# Reading a nanobody interface on a bacterial transporter

The surface this nanobody covers is largely helical, with acidic side chains set among small hydrophobic ones. It belongs to a transporter from Pseudomonadota, and the sequence may be just one domain of that protein.

Target sequence: MSTPETPPPAPPASKPTQPRNPLHGVTLEAMVVGLADYFGWDELGQQIPIRCFQIDPSVGSSLKFLRKTPWAREKVESLYLFMLRDQRRNAQD

Starting nanobody: QVQLVESGGGLVQAGGSLRLSCAASGRTIRDFRMGWFRQAPGKEREIVGAINLYVNLIYYADSVRGRVTISRDYAQNTVYLQMNSLKPEDTAVYYCAAVDISRLRGRPDPSGYDYWGQGTQVTVSS

Here is the predicted structure of the unmutated complex.
Amino acid sequence: MSTPETPPPAPPASKPTQPRNPLHGVTLEAMVVGLADYFGWDELGQQIPIRCFQIDPSVGSSLKFLRKTPWAREKVESLYLFMLRDQRRNAQD
Amino acid sequence: QVQLVESGGGLVQAGGSLRLSCAASGRTIRDFRMGWFRQAPGKEREIVGAINLYVNLIYYADSVRGRVTISRDYAQNTVYLQMNSLKPEDTAVYYCAAVDISRLRGRPDPSGYDYWGQGTQVTVSS
Repeated sequence: MSTPETPPPAPPASKPTQPRNPLHGVTLEAMVVGLADYFGWDELGQQIPIRCFQIDPSVGSSLKFLRKTPWAREKVESLYLFMLRDQRRNAQD
Repeated sequence: QVQLVESGGGLVQAGGSLRLSCAASGRTIRDFRMGWFRQAPGKEREIVGAINLYVNLIYYADSVRGRVTISRDYAQNTVYLQMNSLKPEDTAVYYCAAVDISRLRGRPDPSGYDYWGQGTQVTVSS
């Protein structure tokens, strides 16, 4: 008995970077700097509970960890996109 | 490593406008969060607004939002605070402050900044 192979469509696991990607040209360093500036380290560490944001946080130590840790980079990117939308709403006062 | 000099303060009538300048020397402002603070007599130093020049994020304190604008001129390595609709309660010494983006700390807290100018007096009369 052969199992019909219906190739599942490629899962849309994470939305790929799009032509109008708001992260185009944004370095990981810029994302970390922006998040730390907008939220502060305490709130950032609550939103993304990783050691480099919670214990003696700095831009440098954060980059060292994030460059090695894809799941954490994804959380940083997602929160950065949220920040951009939130900042845009506040700028429209 | 970086020196900050405020200018543009003075006496102005209520309802008037004033533009403060913060000229930086020694290092480019591109690598800093720059803050504007003010201190009225007998009160604590409070944030007016800030600009993170590395990521172009701007913040204004609620007490001045809608009445102030922060801008910059990279060729002159200068940040500006445009203040409109001035009120007597805006009377204070205004300070420019800076922190390198590698050392970011709390944005509204004066302890979050490593470099400070000497201040410029703004007096708003009724």

Every structure here is a model, and every gain, loss or tie is computed rather than measured. Numbering runs sequentially along each chain and follows no antibody scheme.

At the start, the binder's Arg33 (CDR1) and Arg107 (CDR3) form salt bridges with target Asp37. The binder's CDR2 lies along target Glu29, Ala30, Val33 and Gly34, while its CDR3 reaches Val33 and Trp41. All substitutions are in the binder, and each candidate is built on and compared with the current lead, initially this starting design.

## Candidate 1

Problem: What is the expected binding outcome of Y54F?

Solution: Probably unchanged binding, so the starting design remains the lead. In CDR2, Tyr54 packs against target Glu29 and Val33 and hydrogen-bonds to Glu29. Phenylalanine keeps the packing but lacks the hydroxyl for that bond, and neighbouring Val55 loses contact with target Gly34. The ring appears to be enough in this setting.

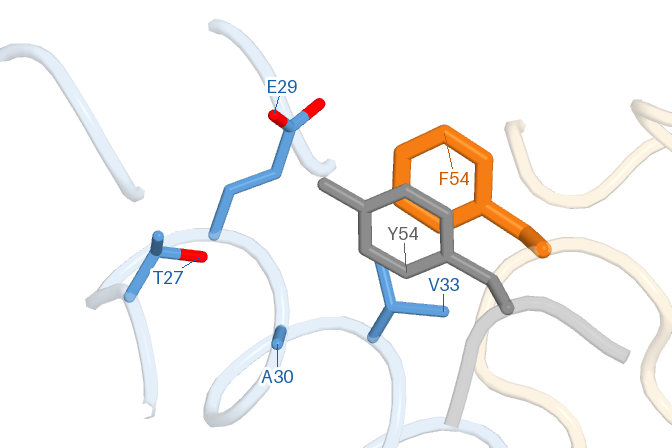
Y54F near target Glu29 and Val33, with the old side chain gray, the new one orange and target residues blue. Throughout, dashed lines are the polar contacts of just the one model drawn; the text counts only contacts that most of the models share.

## Candidate 2

Problem: Is binding lost with S102Q and R107P?

Solution: No, a gain is predicted, and both CDR3 substitutions enter the lead. Ser102 has no lasting target contact, whereas the longer glutamine hydrogen-bonds to target Glu29 and rests against Val59. Pro107 gives up the arginine's salt bridge to target Asp37. The new contacts may outweigh that loss, or proline may stiffen the loop; the pair cannot separate these possibilities.

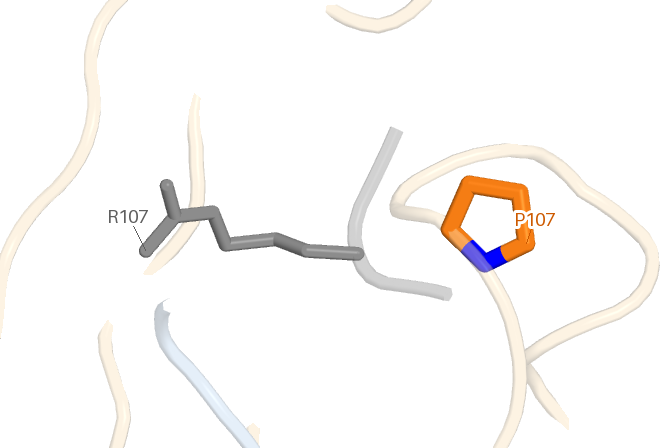
R107P, with the old binder laid onto the new pose and no target residue close enough to draw.

## Candidate 3

Problem: True or false: N52W with Y54N makes the nanobody a weaker binder.

Solution: True, it is predicted to be much weaker. In the lead's CDR2, Asn52 hydrogen-bonds to target Asp37 and Tyr54 covers Glu29 and Val33. The candidate has no reliable pose. Tryptophan may crowd a small polar site, and asparagine cannot supply an aromatic face, so either could be responsible.

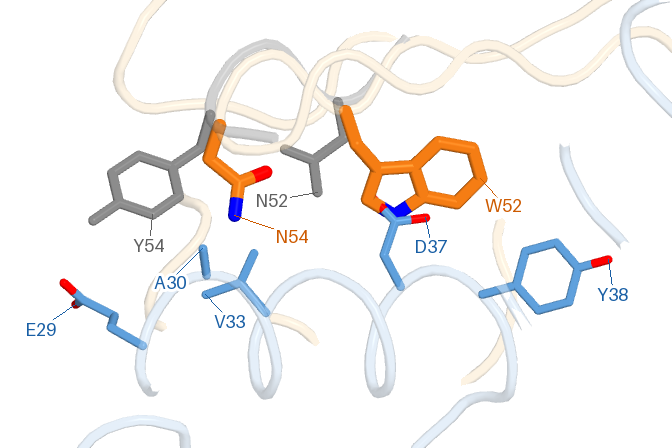
N52W and Y54N laid onto the earlier pose, near target Glu29, Val33 and Asp37.

## Candidate 4

Problem: What's the likely effect of L57I?

Solution: Likely a loss in binding. Leu57, in CDR2, lies against target Gly34 and Met83, and with isoleucine the docking becomes uncertain. The two side chains are the same size, but isoleucine branches nearer the backbone, which may fit this spot poorly.

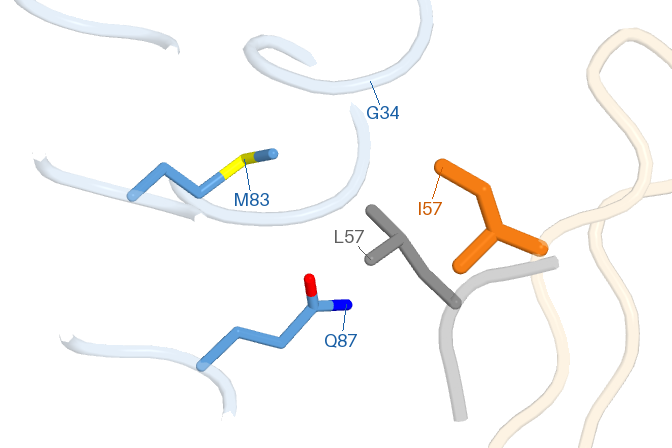
L57I beside target Gly34, Met83 and Gln87.

## Candidate 5

Problem: What binding outcome do we expect from Y59V with I101L?

Solution: Probably greatly diminished binding. The binder's Tyr59 (CDR2) makes no persistent target contact, while Ile101 (CDR3) packs against target Val33. With both replaced, no convincing complex emerges. Leucine may alter the fit against Val33, or the tyrosine may support the binder's own structure.

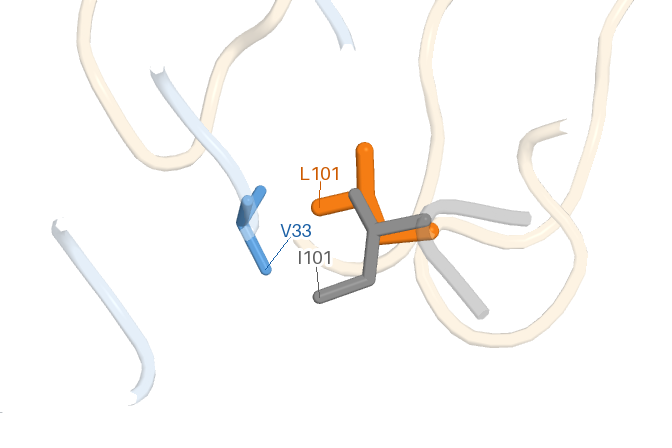
I101L beside target Val33.

## Candidate 6

Problem: Is binding lost with Y54H and I58Y?

Solution: Yes, predicted binding declines steeply, and the model cannot place the binder with confidence. Histidine offers a smaller, more polar ring where Tyr54 meets target Glu29 and Val33. Tyrosine adds bulk where Ile58, also in CDR2, only grazes target Gln87. Either change could unsettle the loop.

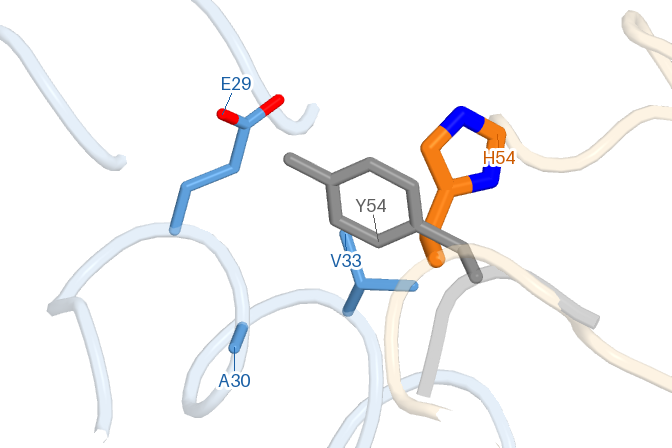
Y54H near target Glu29, Ala30 and Val33.

## Candidate 7

Problem: True or false: L104F weakens binding to the target.

Solution: True, and the predicted drop is large. Leu104, in CDR3, sits against target Ala36 and Asp37, and its backbone hydrogen-bonds to Trp41. Phenylalanine yields no dependable pose. It is just as much a hydrophobic residue, so its broad, rigid shape is the likelier difficulty.

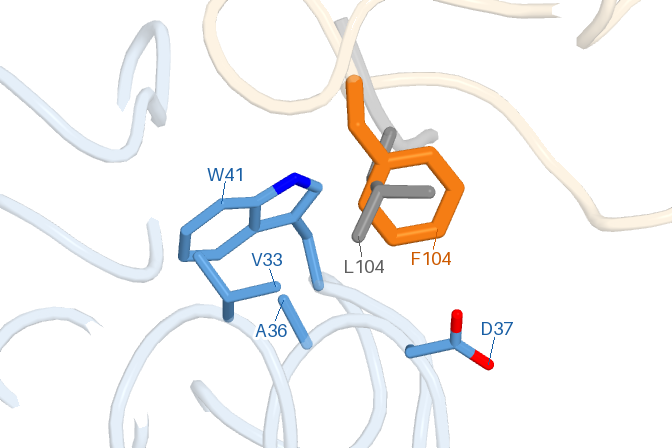
L104F among target Val33, Ala36, Asp37 and Trp41.

## Candidate 8

Problem: What's the likely effect of Q102L?

Solution: Likely a large loss in binding. The lead's Gln102 hydrogen-bonds to target Glu29 and packs against Val59. Leucine could in principle pack there, but its side chain cannot form hydrogen bonds, and the binder finds no settled position. This suggests that the site favors a polar group.

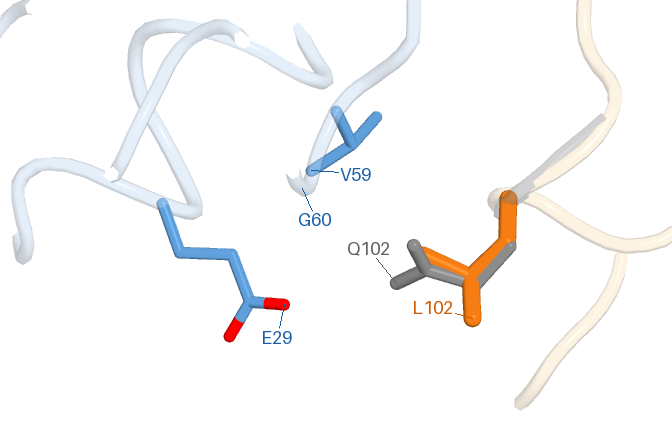
Q102L laid onto the earlier pose, near target Glu29, Val59 and Gly60.

## Candidate 9

Problem: What is the expected binding outcome of Q102D?

Solution: Probably improved binding, and this becomes the current lead. The pose shifts as position 102 leaves target Glu29. Asp102 instead packs against target Ser58, hydrogen-bonds to the backbone of Val59 and makes a backbone hydrogen bond with Trp41. A short carboxylate is well suited to accepting a bond from a loop's backbone NH.

The binder's Ile101 also gains a backbone hydrogen bond to Trp41, and Leu104 now bonds to that residue backbone to backbone. This network seems to compensate for Leu57 pulling away from target Gly34 and Met83.

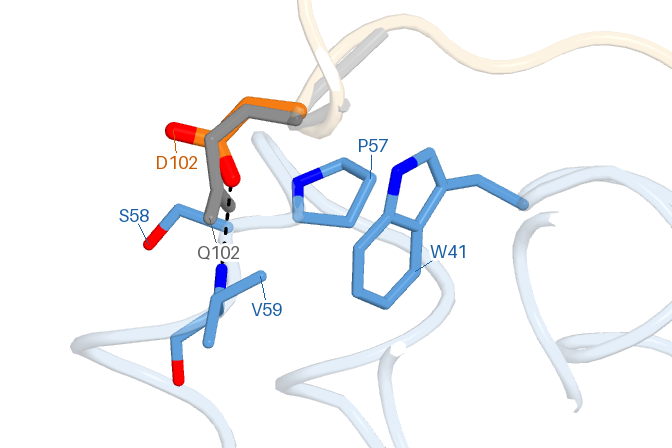
Q102D near target Trp41, Ser58 and Val59, with the old binder laid onto the new pose.

## Candidate 10

Problem: Is binding lost with Y54K, I101L, L104E and R105K?

Solution: Yes, it is predicted to fall sharply, with no trustworthy pose. Lys54 removes the ring that covers target Val33, and Leu101 reshapes the residue now packed against target Val59. Glu104 puts a negative charge where leucine meets target Asp37. Lys105 is milder, since Arg105 only brushes target Gly40. Repulsion is plausible, but no single cause is isolated.

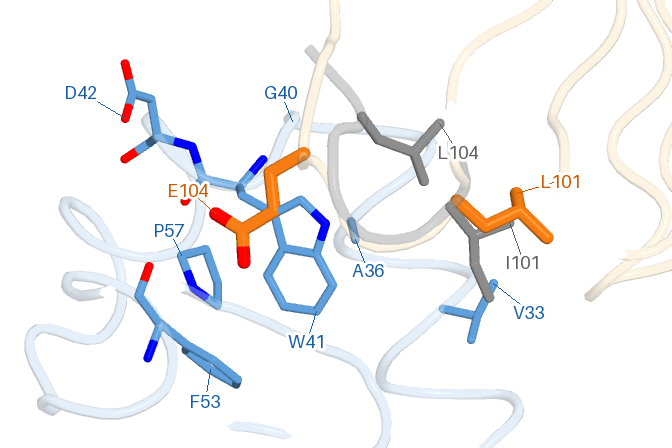
L104E and I101L laid onto the earlier pose, near target Val33, Ala36 and Trp41.

## Candidate 11

Problem: True or false: Y54F, made on the current lead, gives a weaker binder.

Solution: True, much weaker in the prediction. As in Candidate 1, phenylalanine keeps the packing on target Glu29 and Val33 and drops the hydrogen bond to Glu29. The local contacts do not explain the different outcome. Perhaps the hydroxyl matters more now that position 102 also leaves Glu29 unbonded.

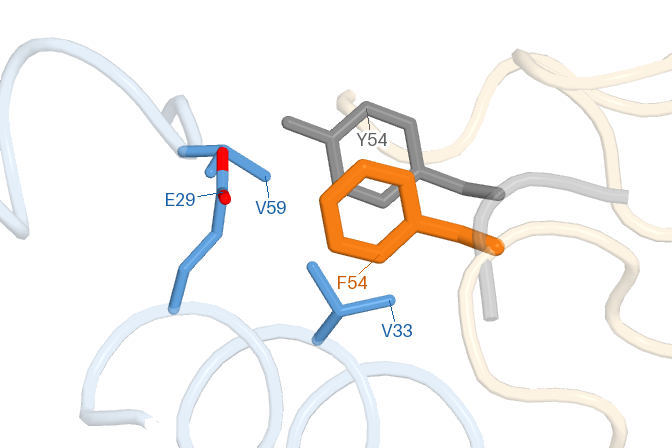
Y54F near target Glu29, Val33 and Val59.

## Candidate 12

Problem: What's the likely effect of L104I?

Solution: Likely a severe loss in binding. Leu104 packs against target Ala36 and Asp37 while its backbone pairs with that of Trp41. With isoleucine, the model reaches no firm placement. Branching next to the backbone may disturb that arrangement, and together with L104F this points to a site selective for shape.

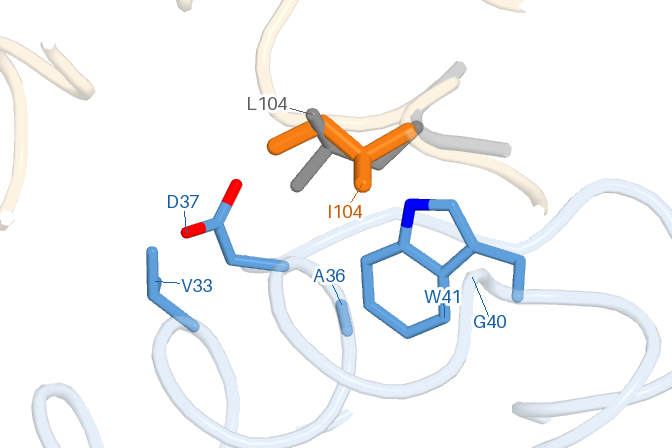
L104I laid onto the earlier pose, near target Ala36, Asp37 and Trp41.

## Candidate 13

Problem: What binding outcome do we expect from G106E?

Solution: Probably much diminished binding. Gly106, in CDR3, lightly touches target Phe39 and Gly40, whereas glutamate brings a negative charge close to target Asp42. The pose moves: Ile101 and Asp102 lose their backbone hydrogen bonds to Trp41, and Arg33 loses its bond to the Asp37 backbone. Tyr54 and Leu57 gain packing on target Ala30 and Gly34, apparently too little to offset the likely repulsion.

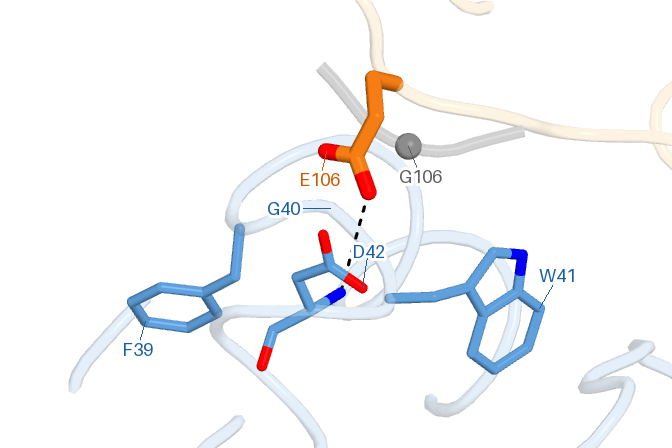
G106E near target Phe39, Gly40 and Asp42, with the old binder laid onto the new pose.

## Candidate 14

Problem: Is binding lost with R33Y and D102I?

Solution: Yes, the predicted decline is large, and no clear pose remains. Tyrosine cannot reproduce the salt bridge from the binder's Arg33 to target Asp37. Isoleucine's side chain cannot replace the hydrogen bond from Asp102 to the target's Val59 backbone. Two polar anchors go at once, so their separate costs are unknown.

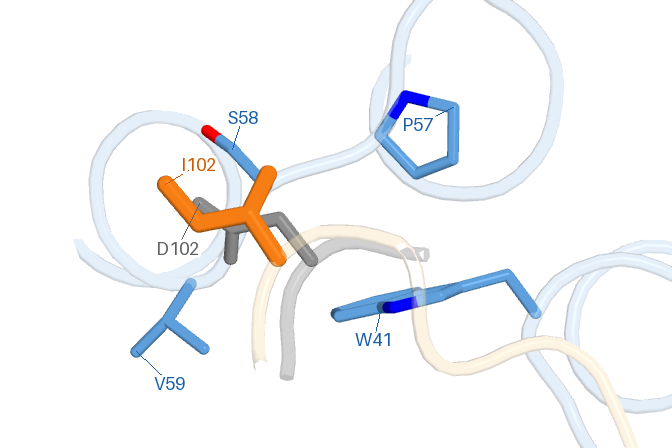
D102I laid onto the earlier pose, near target Trp41, Ser58 and Val59.

## Candidate 15

Problem: True or false: L53G, N56G, I101T and D102R together weaken binding.

Solution: True, modelled binding is far weaker and the docking is unresolved. Leu53 and Asn56 have no stable target contacts, though glycines could loosen CDR2. In CDR3, Thr101 offers less hydrophobic surface to target Val59, and Arg102 replaces a short hydrogen-bond acceptor with a long, positive donor. Disruption beside target Trp41 is a reasonable guess.

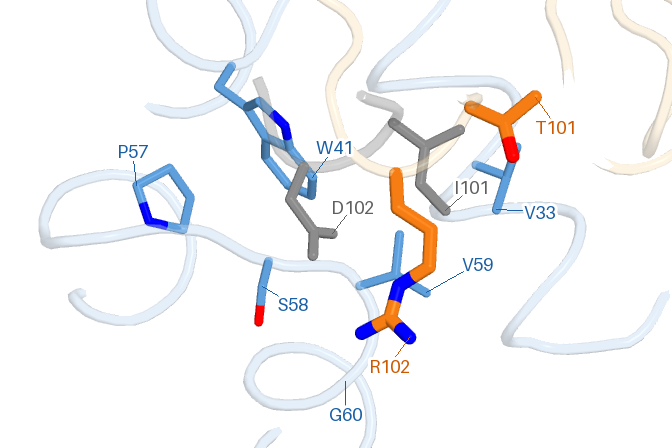
D102R and I101T near target Trp41, Ser58 and Val59.

## Candidate 16

Problem: What's the likely effect of Y54F, L57P, R103K and L104M?

Solution: Likely a heavy loss in binding, without a credible pose. Phe54 forfeits the hydrogen bond to target Glu29, and Met104 changes the shape presented to Ala36 and Asp37. Leu57 and Arg103 only skim target Asp37 and Trp41, respectively, although proline could distort CDR2. Y54F alone is already costly on this lead, so the other three are hard to judge.

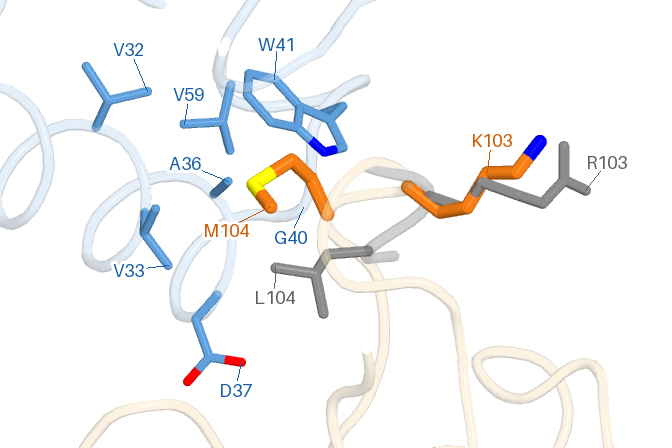
L104M and R103K laid onto the earlier pose, near target Ala36, Asp37 and Trp41.

## Candidate 17

Problem: What is the expected binding outcome of Y54F, L57R, P107R and D109L?

Solution: Probably diminished binding. In a shifted pose, Phe54 adds packing against target Val59 but has no hydrogen bond to Glu29. Arg57 makes only glancing contact with target Tyr80, as does Arg107 with Tyr38. Position 109, in CDR3, stays unengaged. Neither new arginine finds an acidic partner, which may leave the missing bond uncompensated.

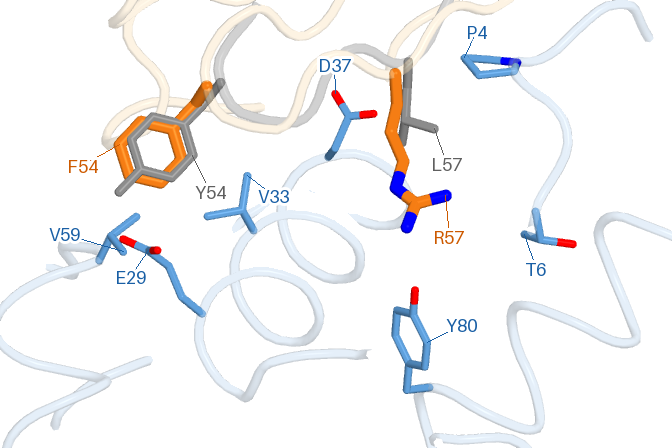
Y54F and L57R with target residues including Glu29, Val33, Val59 and Tyr80.

## Candidate 18

Problem: Is binding lost with L53G, Y54F, L57R and G106R?

Solution: No, the prediction is a gain, and all four substitutions enter the lead. Where Leu57 only grazes target Asp37, Arg57 forms a salt bridge with it, hydrogen-bonds to Gln87 and lies along Gly34, Tyr38 and Met83. Arg106 reaches a salt bridge with target Glu43, which glycine cannot make. Phe54 keeps its packing without the Glu29 bond, and position 53 still has no regular target contact.

The charge pairs plausibly drive the gain, though no substitution is isolated. Arg57 sits quite differently in Candidate 17, so its contacts appear to depend on the surrounding substitutions.

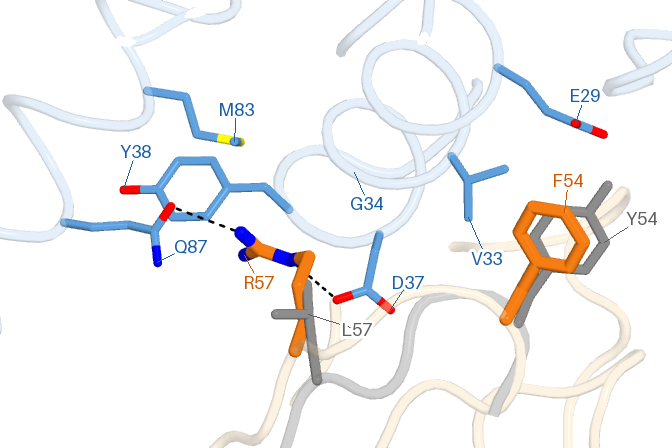
L57R and Y54F near target Glu29, Val33, Asp37, Tyr38, Met83 and Gln87.

## The resulting design

Candidate 18 is the best overall, with a confidently modelled interface and far better predicted binding than the start. It carries L53G, Y54F, L57R, S102D (by way of glutamine), G106R and R107P.

Final nanobody: QVQLVESGGGLVQAGGSLRLSCAASGRTIRDFRMGWFRQAPGKEREIVGAINGFVNRIYYADSVRGRVTISRDYAQNTVYLQMNSLKPEDTAVYYCAAVDIDRLRRPPDPSGYDYWGQGTQVTVSS

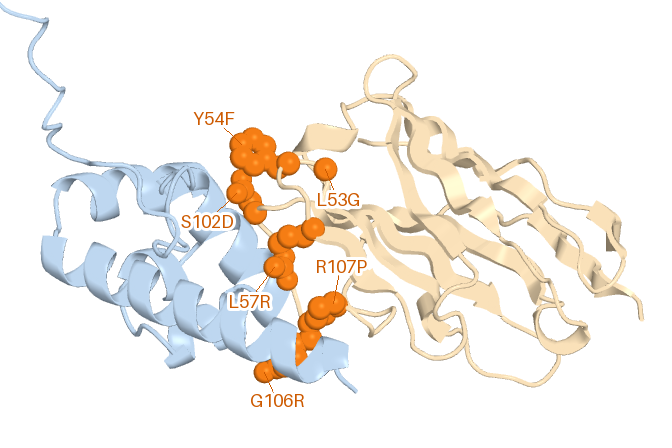
The whole final complex, with the target pale blue, the binder pale orange and side chains that differ from the start as orange spheres.

## What this target wants

The predictions favor positive charges that reach the target's acids: binder Arg33 and Arg57 at Asp37, supported by a hydrogen bond from Asn52, and Arg106 at Glu43. They also favor CDR3 hydrogen-bonding to target Trp41 through positions 101, 102 and 104. At 102, the preferred side chain is a short aspartate that bonds to the target's Val59 backbone.

For packing, the models favor binder Leu104 against target Ala36 and Asp37, Ile101 against Val59, Val55 against Ala30 and Val33, and an aromatic ring at 54 over Glu29 and Val33. Whether that ring can spare its hydroxyl depends on the rest of the design.

The predictions argue against a negative charge at 106, a hydrophobic side chain at 102, isoleucine at 57, and phenylalanine or isoleucine at 104. On this surface, even a swap between isomers can carry a large predicted cost.